# Substitutions in an antibody Fv against a halobacterial blue copper protein

The target was a blue (type 1) copper domain-containing protein from Halobacteria, possibly one domain of a longer chain. The site was made mostly of loops, with some helix and strand at its margins.

Target sequence: MDRRTVLRLSGVALAGGLAGCGGSESGDTPTATAQGNLVEMTDELVFEPAEITVSVGDTVTWENTGSVPHSVTAYEEKIPDGATYFASGGFDSESAARDAYPNEGSIGGGETYEHTFETAGEFQYFCIPHESQMKGTVVVE

Starting Fv: VH: EVQLVESGGGLVQPGGSLRLSCAASGFTLSDYFIHWVRQSPGKGLEWVARINVRDGKTRYADSVKGRFTISADTSKNTAYLQMNSLRAEDTAIYYCSRQDPSVGDGLDYWGQGTLVTVSS VL: DIQMTQSPILLSASVGDRVTITCRASQDIGNTLAWYQQRTNGSPRLLIYSASKLQSGVPSRFSGSRSGTDFTLTISSLQPEDIADYYCQQNNQGQITFGAGTKVEIK

The two are predicted to dock like this:
Amino acid sequence: MDRRTVLRLSGVALAGGLAGCGGSESGDTPTATAQGNLVEMTDELVFEPAEITVSVGDTVTWENTGSVPHSVTAYEEKIPDGATYFASGGFDSESAARDAYPNEGSIGGGETYEHTFETAGEFQYFCIPHESQMKGTVVVE
Amino acid sequence: EVQLVESGGGLVQPGGSLRLSCAASGFTLSDYFIHWVRQSPGKGLEWVARINVRDGKTRYADSVKGRFTISADTSKNTAYLQMNSLRAEDTAIYYCSRQDPSVGDGLDYWGQGTLVTVSS
Amino acid sequence: DIQMTQSPILLSASVGDRVTITCRASQDIGNTLAWYQQRTNGSPRLLIYSASKLQSGVPSRFSGSRSGTDFTLTISSLQPEDIADYYCQQNNQGQITFGAGTKVEIK
């Protein structure tokens, strides 16, 4: 497996740690570093994996590996009390995220979104345009 | 102007075949999902098939699986429904319709439909 | 399969009346619900998508709402041109299910 060095633009500043990277093809940009907490968003309209377990303080990266746009949007009533709300596009509430899509919050092909989880618990989230089948969970321990 | 125009309907005997076409204009097929939806007397709308035009992946209703094939030719900006082993219950007006997968699950444009009649 | 239970089957109302049509999903579908109008001899026309968003070109007297798995289409003041059949639609994992339809007529 080849390295991947591409820094992707997202609505969240790059907060992920750098680690060694096994990777897909990319141009010879700076040496990619592996990320341990990756969720793919696909043209099959799924988060892969649908559930990921991380530690408090870890950053999860969502990458759109297809061409169909997606979003990462937390269910406001299905995250731990006191946890920071998260949505691609940087919204403070579920209703704001839903109202802004697709004008804001869309993650295009090859783009990424990241969130750092500081509160333990279970975080349920979804993709706005594909909510009927595109849901995921981050378990923070 | 976004338009979808169905063609290829007609009268066919049970066990026969037809190929429906859905000619698109005003948009590029490969950015969208294309659906076939049918409507017969006494039944409401019934979804038949979908294609994700970009990657070619398809879905079918159970009632048509194995007999119908949805496809697309992006060079002609046209989707197709190949219907084999036709039955009397396949008699309906067949619509093609478009879904913008970046927006949601709604079918935002529909053709005028083409009638398929399966009768001895 | 997700079942969409649409009611009423037939709705008779006067011009100017507020009209409501209901769909219930058999399981949680979030906001992934669309409403269609079909006039006699016409093709379906998208009215509402994402439960409550008005499609471009649709009169503002149409609105949609959600409470849990219950979805409502409202026509705030029925007009003669609103005589039609109305259908709700969901898209479960790439398989679309429509409600059975509601015929709206002027009494």

Numbering is sequential along each chain, and binder residues are marked VH or VL. All structures and outcomes here were computed; none was measured.

In the starting model, VH faced the target around Glu44, Leu45 and Ser67 to Pro69, while VL lay against its Glu131 to Lys135 stretch and reached toward Arg98. Each variant was made from the best design up to that point, the working design, and compared with it.

1. The predicted affinity of the VL Lys53Ser variant came out behind that of the starting design, which was kept. This CDR-L2 lysine had hydrogen-bonded to the backbone of target Arg98 and Tyr101, whereas the serine variant could not be placed with confidence. Serine was probably too short to reach the same backbone groups.

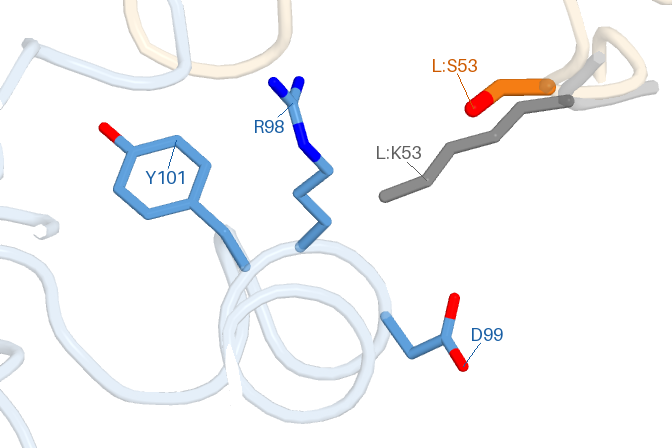
VL Lys53Ser, laid onto the earlier design's pose near target Arg98, Asp99 and Tyr101, with the old side chain gray, the new one orange and target residues blue. These views use one predicted model apiece and draw its polar contacts as dashes; the text follows the consensus of the predictions, so the two can differ.

2. VL Asp28Ile yielded a looser binder in the prediction and was dropped. The aspartate, in CDR-L1, had formed a salt bridge with target Lys135, and with isoleucine the pose became uncertain. A hydrocarbon side chain cannot pair with a lysine's charge, which may account for the loss.

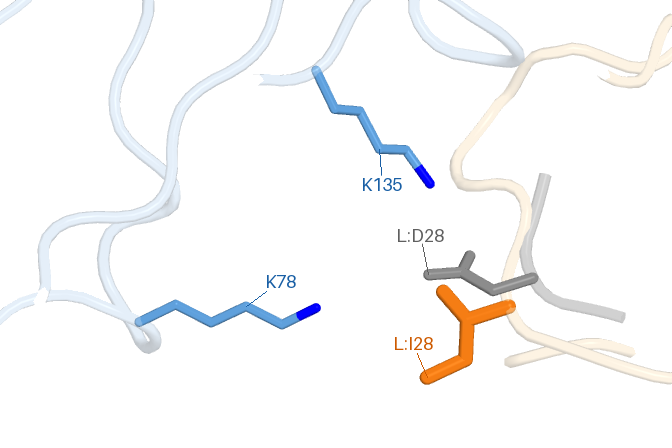
VL Asp28Ile with target Lys78 and Lys135.

3. For VL Gly30Asp, predicted affinity improved, and the variant became the working design. The CDR-L1 glycine had only grazed target Glu131; aspartate packed against it and formed a salt bridge with target Lys135. A like-charge approach between framework VL Arg66 and target Arg98 also disappeared. In this background, those gains apparently outweighed the cost of putting a carboxylate beside Glu131.

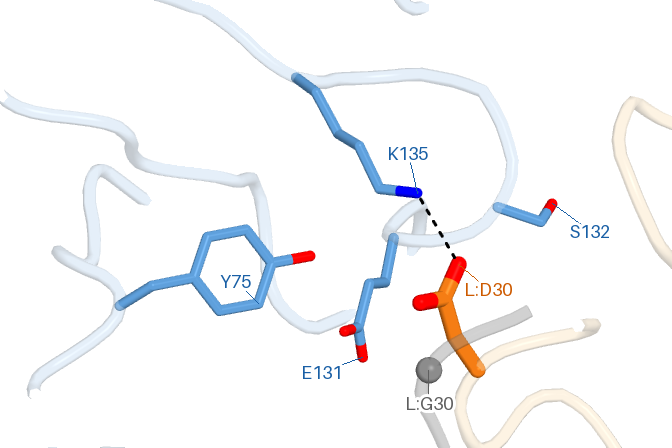
VL Gly30Asp with target Tyr75, Glu131, Ser132 and Lys135.

4. VH Asp105Glu was predicted to be tighter than the working design and was carried forward. Although this CDR-H3 aspartate had hydrogen-bonded to target Ser132 in the starting model, neither acid held a steady target contact in this comparison. Glutamate offers the same charge with longer reach, but the contacts did not explain the gain.

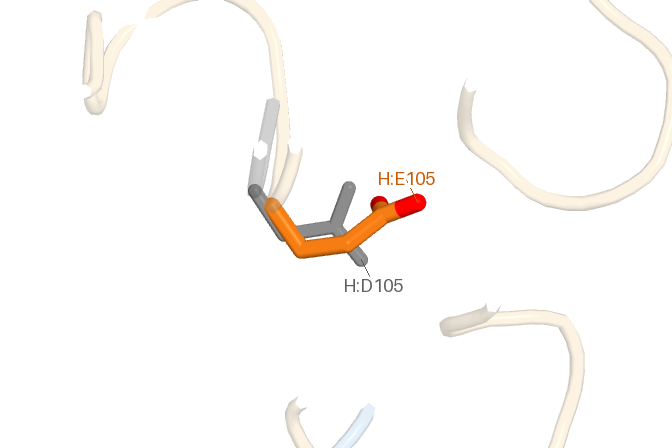
VH Asp105Glu, with no target residue close enough to be drawn.

5. Swapped into the working design, VH Phe33Asn severely impaired predicted binding and was discarded. The CDR-H1 phenylalanine had packed against target Leu45, and no reliable pose emerged with asparagine. A small, polar amide would be a poor replacement for a ring covering a leucine, so this looked like an important hydrophobic contact.

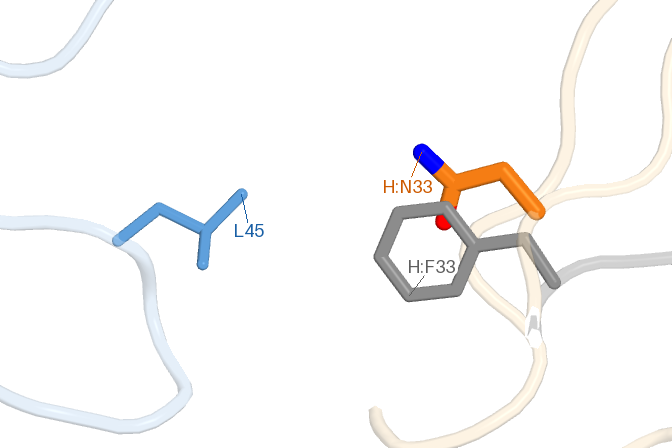
VH Phe33Asn with target Leu45.

6. Predicted binding after VL Asn31Leu deteriorated sharply, so asparagine stayed. Both side chains only brushed target Arg98 and Glu131 from CDR-L1. Elsewhere, VL Lys53 lost a hydrogen bond to the backbone of target Asp99, and VH Asp55 came close to the like-charged target Asp43. A purely aliphatic side chain may have suited these charged surroundings badly, though the contacts hardly accounted for so large a drop.

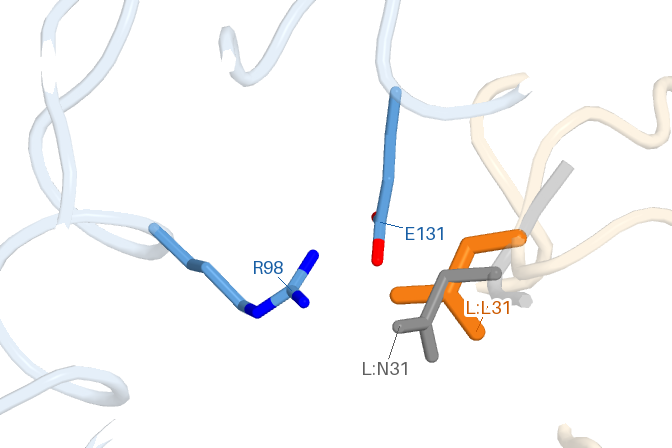
VL Asn31Leu with target Arg98 and Glu131.

7. The computed affinity of the VL Asp30Lys variant came out far behind, and the working design stood. Aspartate had bridged to target Lys135 and packed against Glu131; the lysine variant had no dependable pose. Reversing the charge might have been expected to suit Glu131, but it also put a positive group near target Lys135 and Lys78, and that repulsion plausibly dominated.

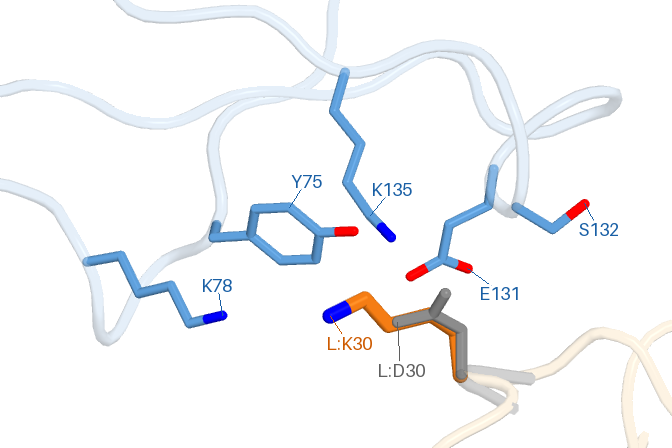
VL Asp30Lys, laid onto the earlier design's pose near target Tyr75, Lys78, Glu131, Ser132 and Lys135.

8. VL Asn31Asp gave a much looser binder in the model and was not kept. Asparagine had made only glancing contact with target Arg98 and Glu131, and the aspartate variant could not be positioned reliably. The two side chains are nearly the same shape, which pointed to charge: another acid, next to VL Asp30 and target Glu131, probably cost more than Arg98 could repay.

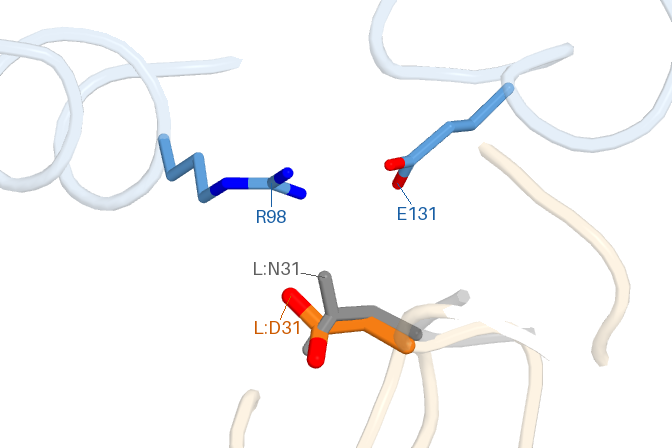
VL Asn31Asp, laid onto the earlier design's pose near target Arg98 and Glu131.

9. With VH Gly104Thr, predicted affinity was badly compromised, and glycine was retained. This CDR-H3 residue had sat just within reach of target Pro129, while threonine left the complex without a well-defined pose. There may have been little room for a side chain, or the loop may have needed a backbone conformation that glycine adopts most easily.

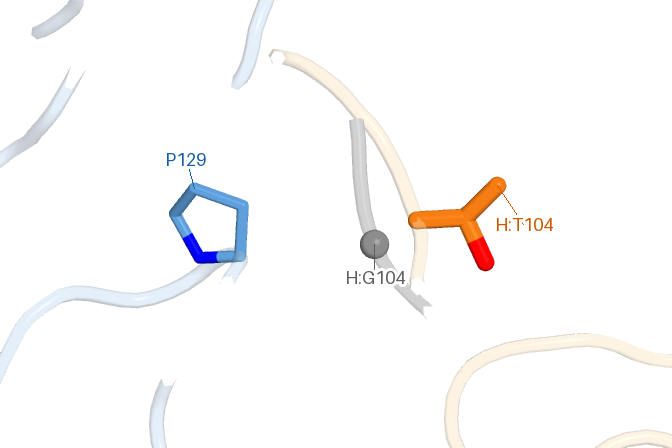
VH Gly104Thr with target Pro129.

10. VL Thr32Ile was predicted to be far looser than the working design and was set aside. The CDR-L1 threonine had packed against target Ser132; with isoleucine, the model settled on no convincing arrangement. Isoleucine keeps the branching but replaces the hydroxyl with a larger nonpolar group, probably a poor fit for a close, polar contact.

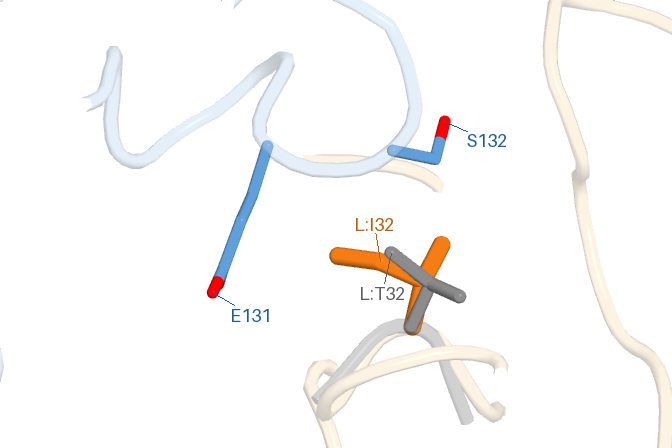
VL Thr32Ile with target Glu131 and Ser132.

11. Introduced into the working design, VH Lys57Tyr greatly boosted predicted binding and was adopted. In CDR-H2, a salt bridge to target Glu44 gave way to tyrosine packing against the same residue. An exposed ion pair can be worth little in water, and a ring lying along the glutamate may have buried more surface.

The rest of the interface shifted too. VH Glu105 now packed against target His130 and hydrogen-bonded to the Ser132 backbone, while VL Asn92 and VL Gln93 lost contacts with Ser132. The VL Lys53 bond to target Asp99 was lost and VH Asp55 approached target Asp43, just as in variant 6, so those shifts were poor guides to the outcome.

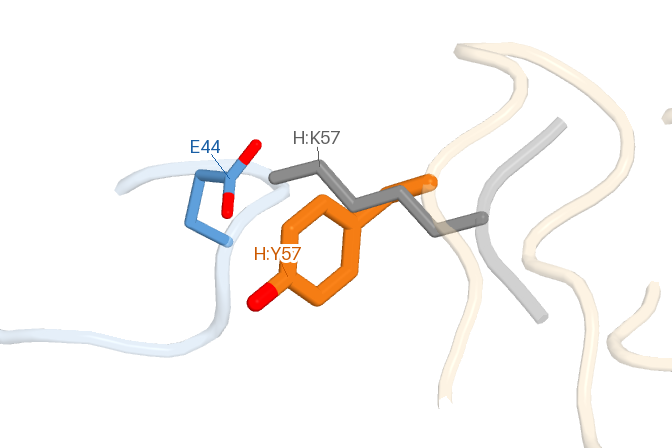
VH Lys57Tyr with target Glu44.

12. Predicted binding after the reversion VL Asp30Gly remained comparable, and aspartate stayed in the working design. Glycine gave up the salt bridge to target Lys135 and most of the contact with Glu131, along with the repulsion there. VL Asn31 gained a backbone hydrogen bond to Glu131 and VL Lys53 regained its bond to target Asp99, although VL Arg66 again neared target Arg98. These changes may have cancelled, suggesting that the earlier benefit of aspartate depended on its background.

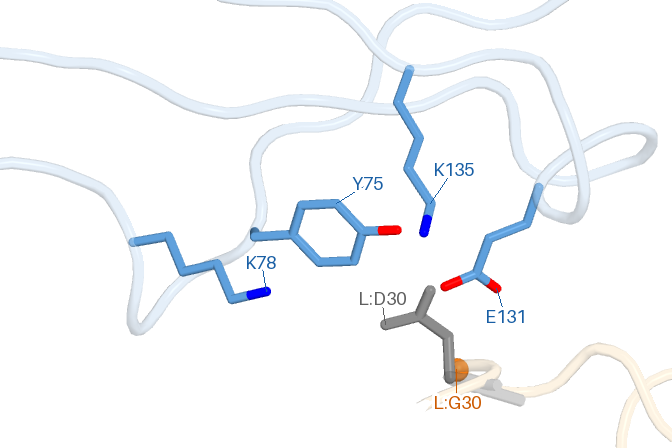
VL Asp30Gly with target Tyr75, Lys78, Glu131 and Lys135.

13. The modelled affinity of the VL Asn31Tyr variant came out ahead, making it the working design. Asparagine had by now been packing against target Arg98; tyrosine did so too, and VL Lys53 recovered its hydrogen bond to the target Asp99 backbone. An aromatic face can interact favorably with arginine's flat, charged end, which leucine cannot match, and it avoids aspartate's negative charge. That would fit all the substitutions here, though the other two were tested in an earlier background.

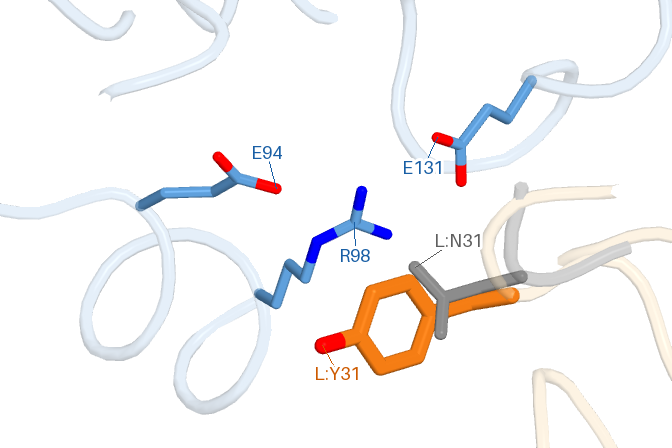
VL Asn31Tyr with target Glu94, Arg98 and Glu131.

14. VH Val103Ile yielded a binder predicted to be equivalent to the working design, so valine was kept. Either side chain, in CDR-H3, only skimmed target Tyr101, Pro102 and Pro129. VL Asp30 picked up packing against target Tyr75, without evident benefit. The extra methylene seemed to be accommodated without filling any useful space.

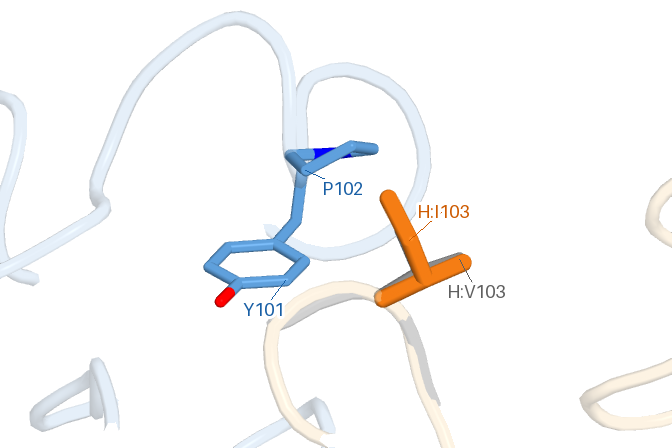
VH Val103Ile with target Tyr101 and Pro102.

15. For VH Arg59Lys, computed affinity was essentially unaltered, and arginine remained. Both residues made only marginal contact with target Gln133 from CDR-H2. Exchanging one long, positive side chain for another at the edge of the interface presumably changed little that the target could sense.

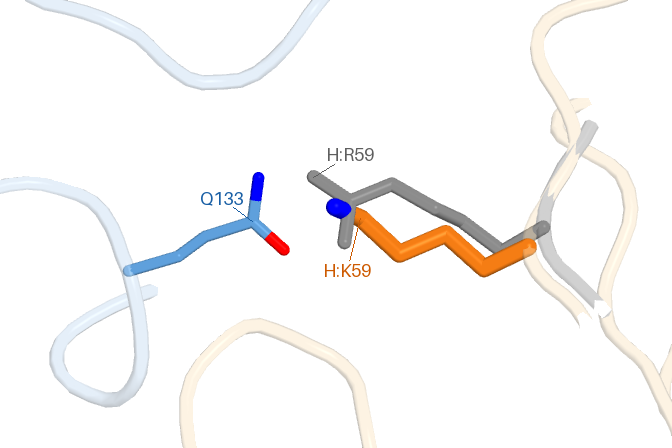
VH Arg59Lys with target Gln133.

16. VH Gly104Leu was predicted to be much looser than the working design and was rejected. Leucine, like glycine, scarcely reached target Pro129, although VH Val103 now packed against target Pro102 and VH Glu105 against Pro129. Those new contacts may have reflected a displaced loop. Together with the threonine result, this suggested that CDR-H3 depended on glycine's small size or backbone freedom.

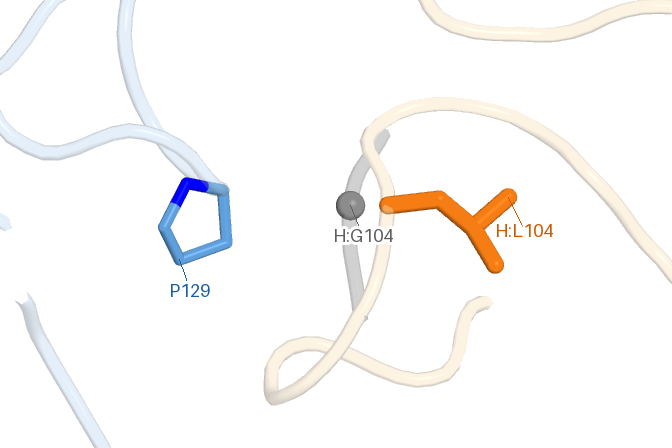
VH Gly104Leu with target Pro129.

17. Swapped into the working design, VL Asp30Tyr did not appreciably alter predicted binding and was not taken up. Tyrosine lost the salt bridge to target Lys135 and the repulsion from Glu131, but packed against both residues and target Tyr75, and hydrogen-bonded to target Lys78. Broader packing apparently balanced the lost charge pair, leaving lysine as the only residue tried here that the model strongly disfavored.

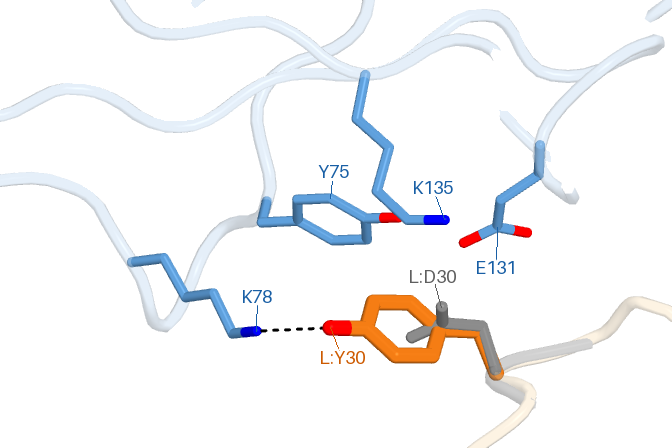
VL Asp30Tyr with target Tyr75, Lys78, Glu131 and Lys135.

The best design overall carried VH Lys57Tyr + VH Asp105Glu + VL Gly30Asp + VL Asn31Tyr. It was predicted to bind far better than the starting Fv, and its interface was modelled with confidence.

Final Fv: VH: EVQLVESGGGLVQPGGSLRLSCAASGFTLSDYFIHWVRQSPGKGLEWVARINVRDGYTRYADSVKGRFTISADTSKNTAYLQMNSLRAEDTAIYYCSRQDPSVGEGLDYWGQGTLVTVSS VL: DIQMTQSPILLSASVGDRVTITCRASQDIDYTLAWYQQRTNGSPRLLIYSASKLQSGVPSRFSGSRSGTDFTLTISSLQPEDIADYYCQQNNQGQITFGAGTKVEIK

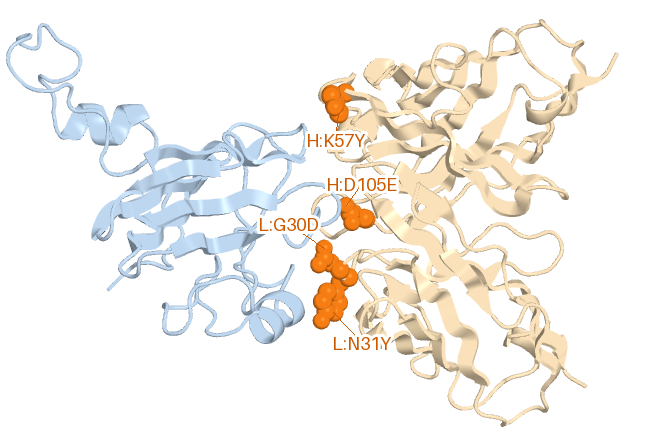
The whole final complex, with the target pale blue, the binder pale orange and side chains that differ from the start shown as orange spheres.

For this target, the predictions favored aromatic side chains at three places: VH Phe33 against target Leu45 and Val68, VH Tyr57 against target Glu44, and VL Tyr31 against target Arg98. The largest single gain came from replacing a salt bridge with a tyrosine, so a charged target residue did not necessarily call for the opposite charge.

At the target's His130 to Ser132 loop, they favored a long acid, VH Glu105, which ended up hydrogen-bonded to Ser132, and a small polar residue, VL Thr32. They also favored keeping the reach of VL Lys53 toward the backbone of target Arg98, Asp99 and Tyr101, the acid of VL Asp28, which first paired with target Lys135, and glycine at VH 104. VL 30 was more permissive, with aspartate, glycine and tyrosine comparable in the later designs, and conservative substitutions at VH 59 and VH 103 made little difference.

The substitutions to avoid, by these predictions, were a positive charge at VL 30, an acid or aliphatic side chain at VL 31, nonpolar replacements at VL 28 or VL 32, small polar ones at VH 33 or VL 53, and added bulk at VH 104.